Researcher: The target is the protein component of bacterial ribonuclease P, the enzyme that trims precursor tRNA.

Target sequence: MEQTLGKPERLNKRDFRYTKWAKAGRTPHFLLFKSKNEMSMKRFGVVVSRKVKGAVKRNRIKRLLREFFRLNKQLFGECVNYSVRVTRMPSSVTWDTVSREMQSLVVKAVKE

Starting binder: NEEEEREDGDPDVFMHLVEIFWDLMEKLKKVSKEEYNYFKRIYLRYVQKMTVKQFREFLRELRRTLAALQ

Modelled complex:
Amino acid sequence: MEQTLGKPERLNKRDFRYTKWAKAGRTPHFLLFKSKNEMSMKRFGVVVSRKVKGAVKRNRIKRLLREFFRLNKQLFGECVNYSVRVTRMPSSVTWDTVSREMQSLVVKAVKE
Amino acid sequence: NEEEEREDGDPDVFMHLVEIFWDLMEKLKKVSKEEYNYFKRIYLRYVQKMTVKQFREFLRELRRTLAALQ
Repeated sequence: MEQTLGKPERLNKRDFRYTKWAKAGRTPHFLLFKSKNEMSMKRFGVVVSRKVKGAVKRNRIKRLLREFFRLNKQLFGECVNYSVRVTRMPSSVTWDTVSREMQSLVVKAVKE
Repeated sequence: NEEEEREDGDPDVFMHLVEIFWDLMEKLKKVSKEEYNYFKRIYLRYVQKMTVKQFREFLRELRRTLAALQ
């Protein structure tokens, strides 16, 4: 068993490809996936659909989603990789709108 | 070819196929637990080794199976 101390909590492109994703939940703008990992950590990654245009908004929503993970780690399970696919851009890309929708999504996914 | 290789490295393409897979599996579970378990086992065993082309072929098989059961 290999344990990677200090490995970033952010998933890279390789992690997305080589993870056995299971659907954990969906909201109007976000789709959440999860997969067990063998690390002693919670990991998080964001993919924005190619259909979602606008470089500034794409970067902003990625930043907000990563920040949501950092500030709300207690909502996420231990030893689990999570990824969020942004399927539609919210009309208002703000902390309030993104965090509210994500909290609803993650709380529901944990209840399952 | 180059386009297929680029798709193999694109997380958005891969995650979209994963989304389709689980959407079809939700439907399959409602009509056949046996087929659901079969496709889930194949997914869990092989998804890390599939190219995008192979994943699309796998999804076509899943769609045909679902259509035959409906």

What is the site like?

Modeller: It spans a helix, strands and loops of the target, with basic residues such as R17, K20, R50 and R85 alongside aromatic F16, W21 and F33. The binder meets it mainly with its second and third helices. All structures and binding changes here are computed predictions, not measurements.

Researcher: The starting binder is our reference. Its D12 salt-bridges target R85 and hydrogen-bonds to target R50's backbone, while its M15 rests on target F16, W21 and F33. Tell me what D12Y/M15V does to affinity.

Modeller: It lowers predicted affinity, and no reliable pose emerges. Losing the acid or shortening the methionine could each be responsible.

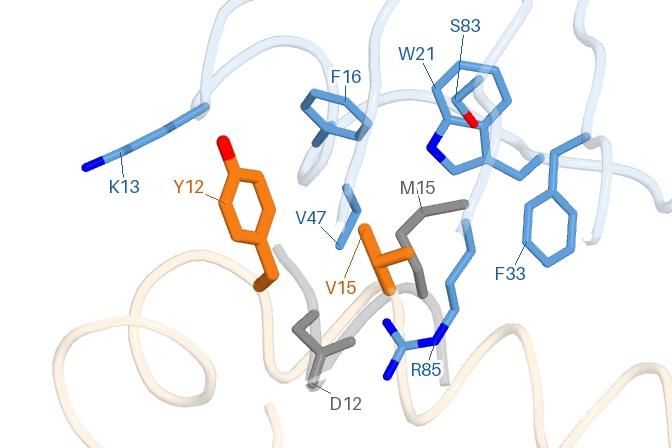
D12Y/M15V near target F16, W21, F33 and R85, with old side chains gray, new ones orange and target residues blue. The close-ups each come from a single predicted structure, whose polar contacts are dashed; the description keeps to bonds found in a majority of the models.

Researcher: Binder V13 grazes target R50, and binder V47 leans on target K20. Will V13A/V47E engage the target more strongly?

Modeller: No, about as strongly in the prediction. A13 makes no lasting contact and E47 only brushes target K20, but binder Y43 and Y46 pick up contacts with that lysine, perhaps compensating.

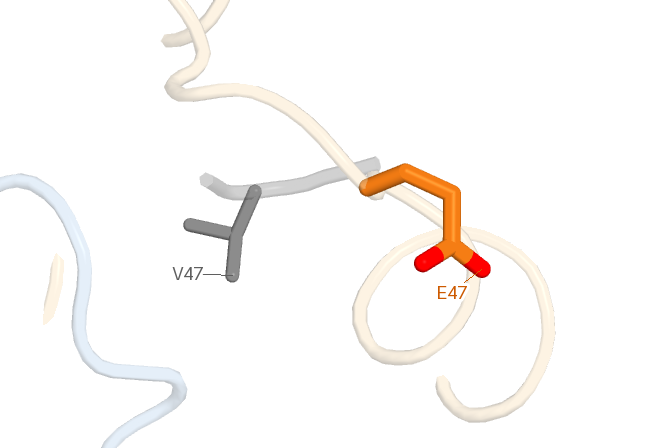
V47E, with the old binder overlaid on the new pose and no target residue near enough to draw.

Researcher: Binder V18 sits against target W21 and F33. True or false: V18Y binds less tightly than the reference.

Modeller: False; predicted binding is roughly equal. The tyrosine keeps both contacts and hydrogen-bonds to target R17's backbone, so there appears to be room for a ring.

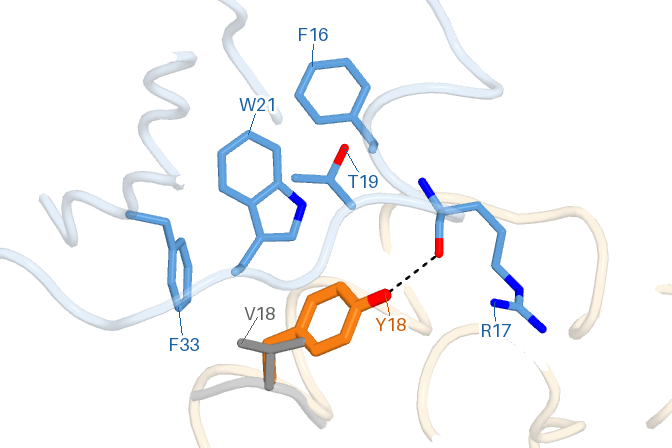
V18Y beside target R17, W21 and F33.

Researcher: I need a binder at least as good as the reference. Does D12E/V18E, altering that same aspartate and valine, clear the bar?

Modeller: No, it is predicted to fall far short, with no dependable pose. A charge against the target's aromatic rings is probably costly, though the longer acid at 12 may also fit poorly.

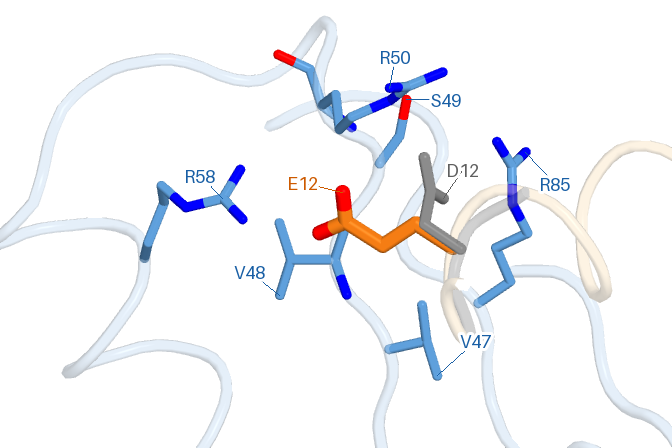
D12E overlaid on the earlier pose, near target S49, R50 and R85.

Researcher: Binder H16 lies against target R85. What does H16E do to affinity?

Modeller: It raises predicted affinity. The glutamate still touches target R85 and adds a salt bridge to target R50, so an acid seems to suit this basic cluster. H16E joins the reference.

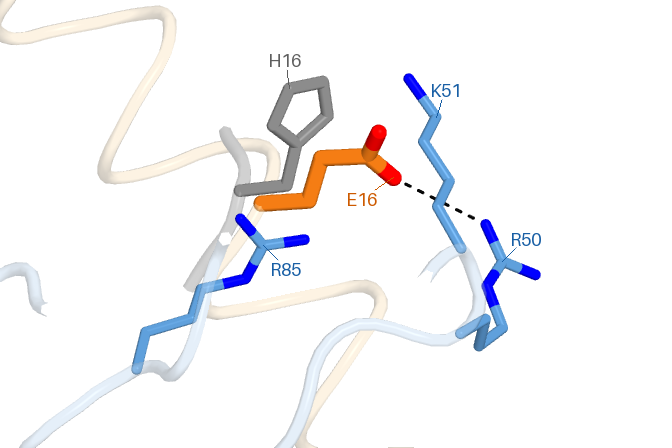
H16E with target R50, K51 and R85.

Researcher: Binder Y43 rests on target W21 and hydrogen-bonds to its backbone. Will Y43L engage more strongly?

Modeller: No, less strongly by prediction, and the pose becomes uncertain. Leucine has neither ring nor hydroxyl, so it probably cannot replace those contacts.

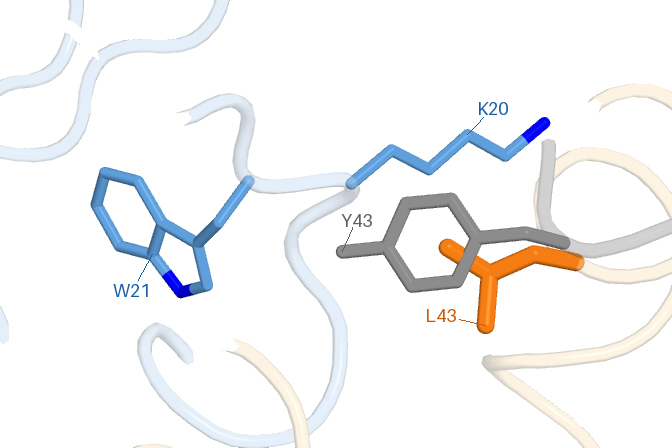
Y43L near target K20 and W21.

Researcher: In this reference, binder V18 touches target F33. True or false: V18E alone binds less tightly.

Modeller: True, far less tightly in the prediction, with no trustworthy pose. This mutation is enough by itself, probably because an acid pays heavily for leaving water to face an aromatic surface.

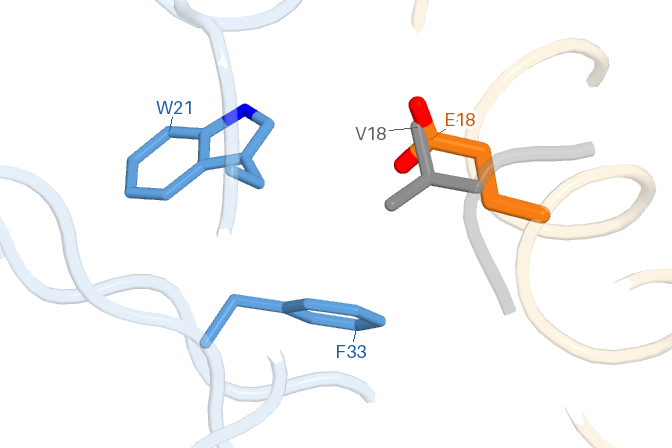
V18E facing target W21 and F33.

Researcher: Binder R45 has no lasting target contact. Is R45K at least as good as the reference?

Modeller: Yes, it is predicted to match it. The lysine also stays clear of the target and keeps the same charge.

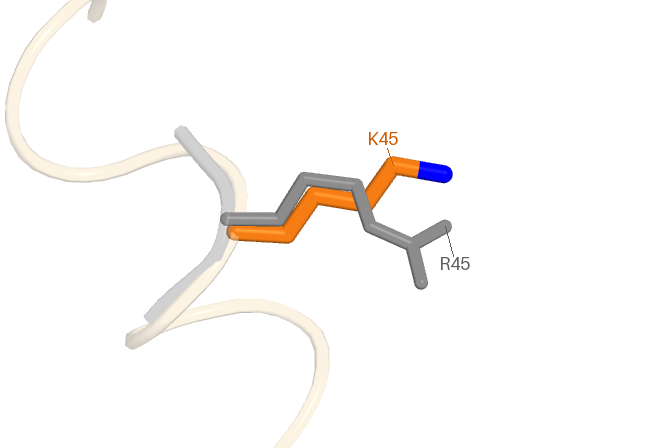
R45K, with no target residue close enough to show.

Researcher: Binder E16 salt-bridges target R50, and binder E19 salt-bridges target R26 and R85. Tell me what E16Q/E19S does to affinity.

Modeller: Predicted affinity falls. Q16 touches target R85, while S19 only skims target L31, F33 and R85. The vanished salt bridges are the likely cause, though the two mutations cannot be separated.

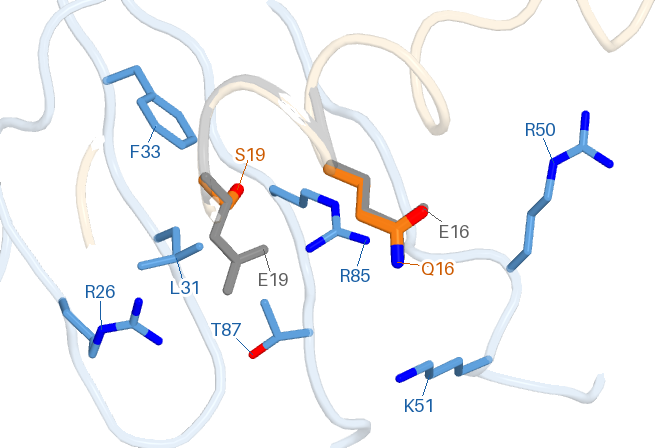
E16Q/E19S among target R26, L31, R50 and R85.

Researcher: Binder D12 now pairs with target R50 and R85, and binder M15 still covers the three aromatics. Will D12P/M15Y engage more strongly?

Modeller: No, predicted binding is much weaker, with no credible pose. Proline removes the charge and a backbone hydrogen-bond donor, and tyrosine may crowd the methionine's space.

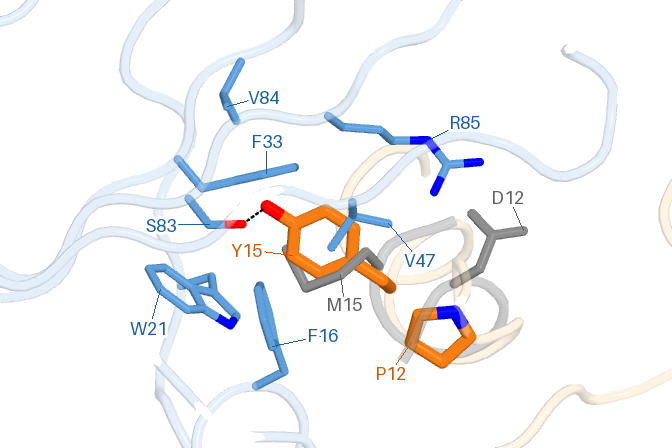
D12P/M15Y near target F16, W21, F33 and R85.

Researcher: Binder F14 lies on target F16 and R17, and binder D23 salt-bridges target K23 and R26. True or false: F14A/D23Q binds less tightly.

Modeller: True, according to the prediction. A14 keeps only target R17, and Q23 makes no stable contact. Reduced packing, lost charge pairing or both could explain it.

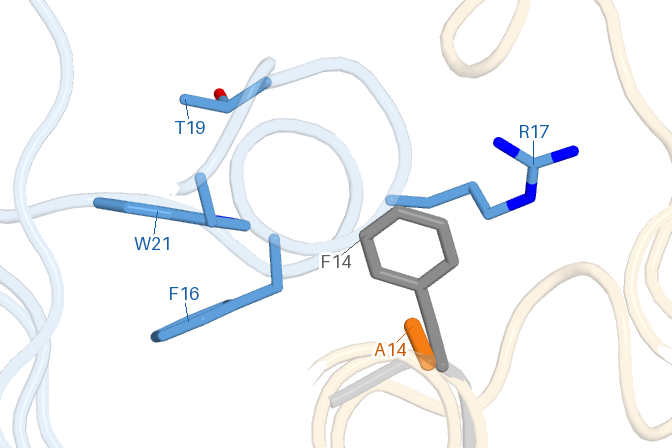
F14A beside target F16 and R17.

Researcher: Binder G9 grazes target K13. Binder Q48 touches target Y18 and K20 and hydrogen-bonds to that tyrosine's backbone. Does G9L/Q48R at least equal the reference?

Modeller: Yes, and it is predicted to surpass it. L9 brushes target K13 and R14. R48 keeps the packing, but loses the hydrogen bond and brings like charge near target K20. Binder E26 gains packing on target K23. These contacts don't clearly explain the gain, and both mutations carry forward.

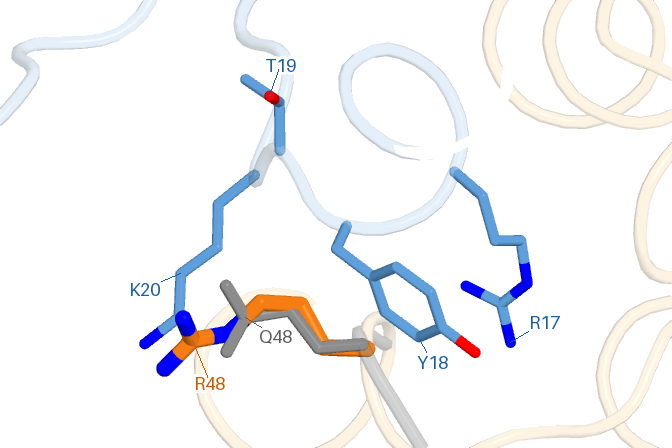
Q48R alongside target Y18 and K20.

Researcher: Binder P11 nestles against target K13 and F16, and binder F14 against target F16 and R17. What does P11E/F14E do to affinity?

Modeller: It sharply lowers predicted affinity, leaving no reliable pose. Despite the basic neighbours, this patch probably needs nonpolar cover for target F16.

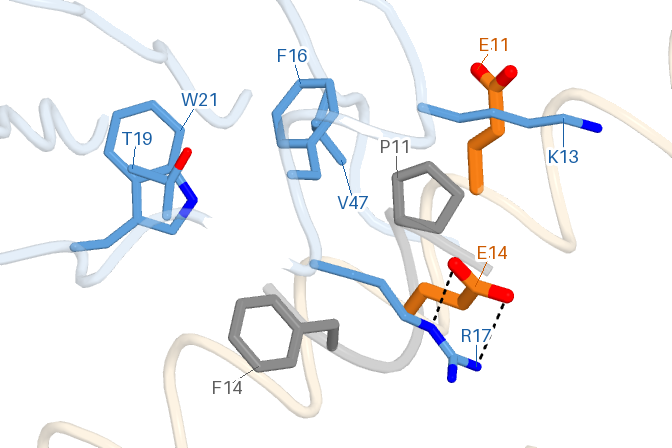
P11E/F14E near target K13, F16 and R17.

Researcher: Binder N37 makes no regular contact with the target. Will N37D engage more strongly?

Modeller: No, predicted binding is about the same. The aspartate finds no partner either, so added negative charge here appears to do little.

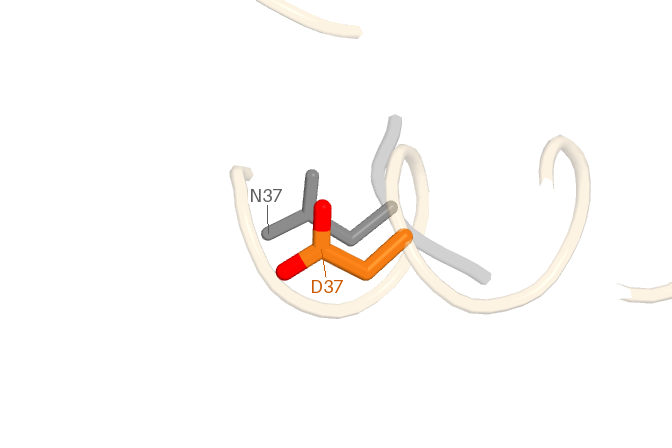
N37D, with no target residue within drawing range.

Researcher: Binder D8 skims target R17. Binder V47 touches target K20, and its backbone hydrogen-bonds to target R17. True or false: D8W/V47Q binds less tightly.

Modeller: False; modelled binding is roughly equal. W8 lies on target R17, and Q47 adds a hydrogen bond to that arginine's backbone. Lost packing on target K20 and W21 may offset this.

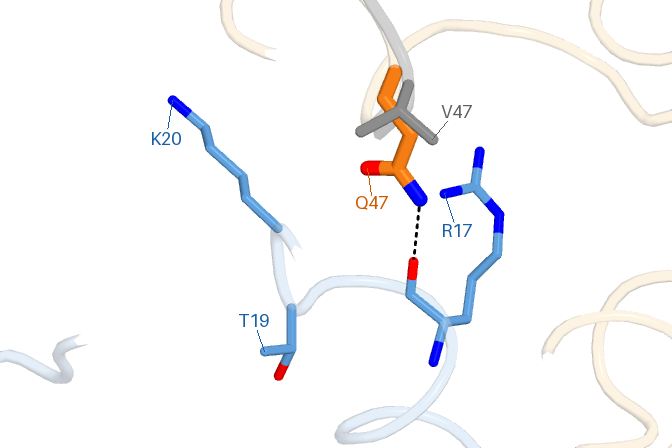
V47Q near target R17, T19 and K20.

Researcher: Neither binder E35 nor binder R63 keeps contact with the target. Is E35Y/R63E at least as good as the reference?

Modeller: Yes, it is predicted to beat it, so both mutations enter the reference. Neither new residue holds a target contact, so the interface doesn't explain this. An effect on the binder's own fold is possible.

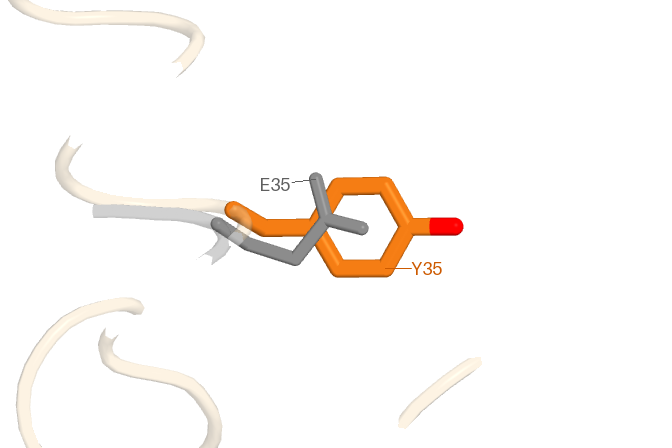
E35Y, with no target residue near enough to appear.

Researcher: Binder F14 covers target F16 and R17, and binder R48 lies along target Y18 and K20. Tell me what F14H/R48K does to affinity.

Modeller: Predicted affinity is essentially unchanged. H14 keeps only target R17, while K48 retains both contacts and its backbone hydrogen-bonds to target R17. Phenylalanine at 14 is evidently dispensable in this pairing.

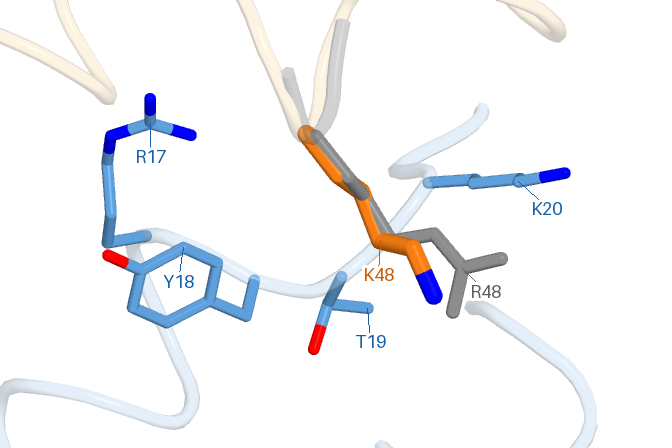
R48K with target R17, Y18 and K20.

Researcher: Binder D8's backbone now hydrogen-bonds to target R17, and binder V13 grazes target R50. Will D8W/V13W engage more strongly?

Modeller: No, about as strongly, the prediction says. Each tryptophan settles on its neighbouring arginine, and binder E16 gains a salt bridge to target K51. Other contacts slip, including binder V18 on target W21, so the changes may cancel.

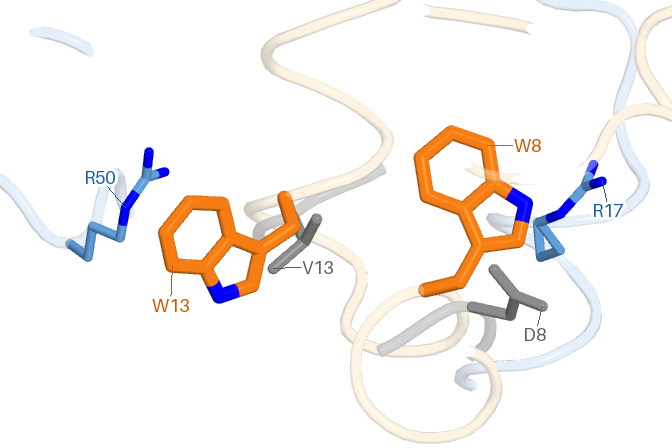
D8W/V13W beside target R17 and R50.

Researcher: Binder E16 salt-bridges target R50, and binder M50's backbone hydrogen-bonds to target R17. True or false: E16Y/M50D binds less tightly.

Modeller: True, it is predicted to bind less tightly. Y16 rests on target R85 without the salt bridge, and D50 only brushes target R17. This fits a preference for an acid at 16, though M50D may contribute.

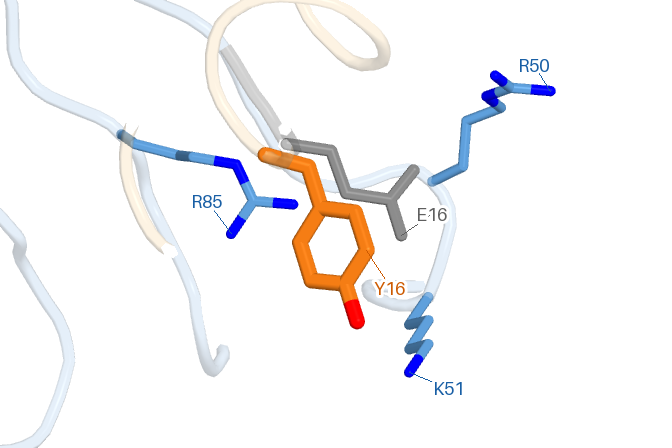
E16Y near target R50, K51 and R85.

Researcher: Which design comes out best overall?

Modeller: The one carrying G9L/H16E/E35Y/Q48R/R63E. It is predicted to bind far better than the starting binder, with a confidently modelled interface.

Final sequence: NEEEEREDLDPDVFMELVEIFWDLMEKLKKVSKEYYNYFKRIYLRYVRKMTVKQFREFLRELERTLAALQ

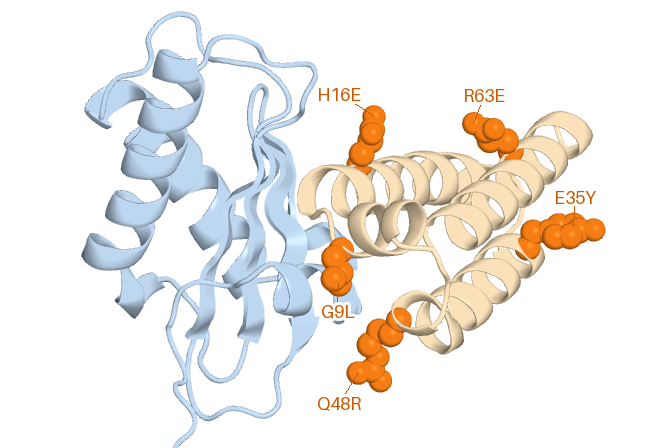
The final complex, with the target pale blue, the binder pale orange and side chains changed from the start as orange spheres.

Researcher: What does this target want from a binder?

Modeller: The predictions favor a nonpolar centre bordered by acids. Binder P11, F14, M15 and V18 cover target F16, W21 and F33, with tyrosine tolerated at 18 and histidine at 14 alongside R48K. Binder W22 and Y43 hydrogen-bond to target W21's backbone. Binder D12, E16 and E19 pair with target R50 or R85, while binder D23 and E26 pair with target R26 and K23. Of these acids, only E16 has its benefit shown by a single mutation.

The predictions disfavor an acid at binder position 18 and leucine at 43. From paired mutations, they also argue against putting acids at 11 and 14, replacing D12 and M15, or removing the bordering salt bridges. Binder positions 8, 13, 37, 45 and 47 appear tolerant, and extra contacts there bring no predicted gain.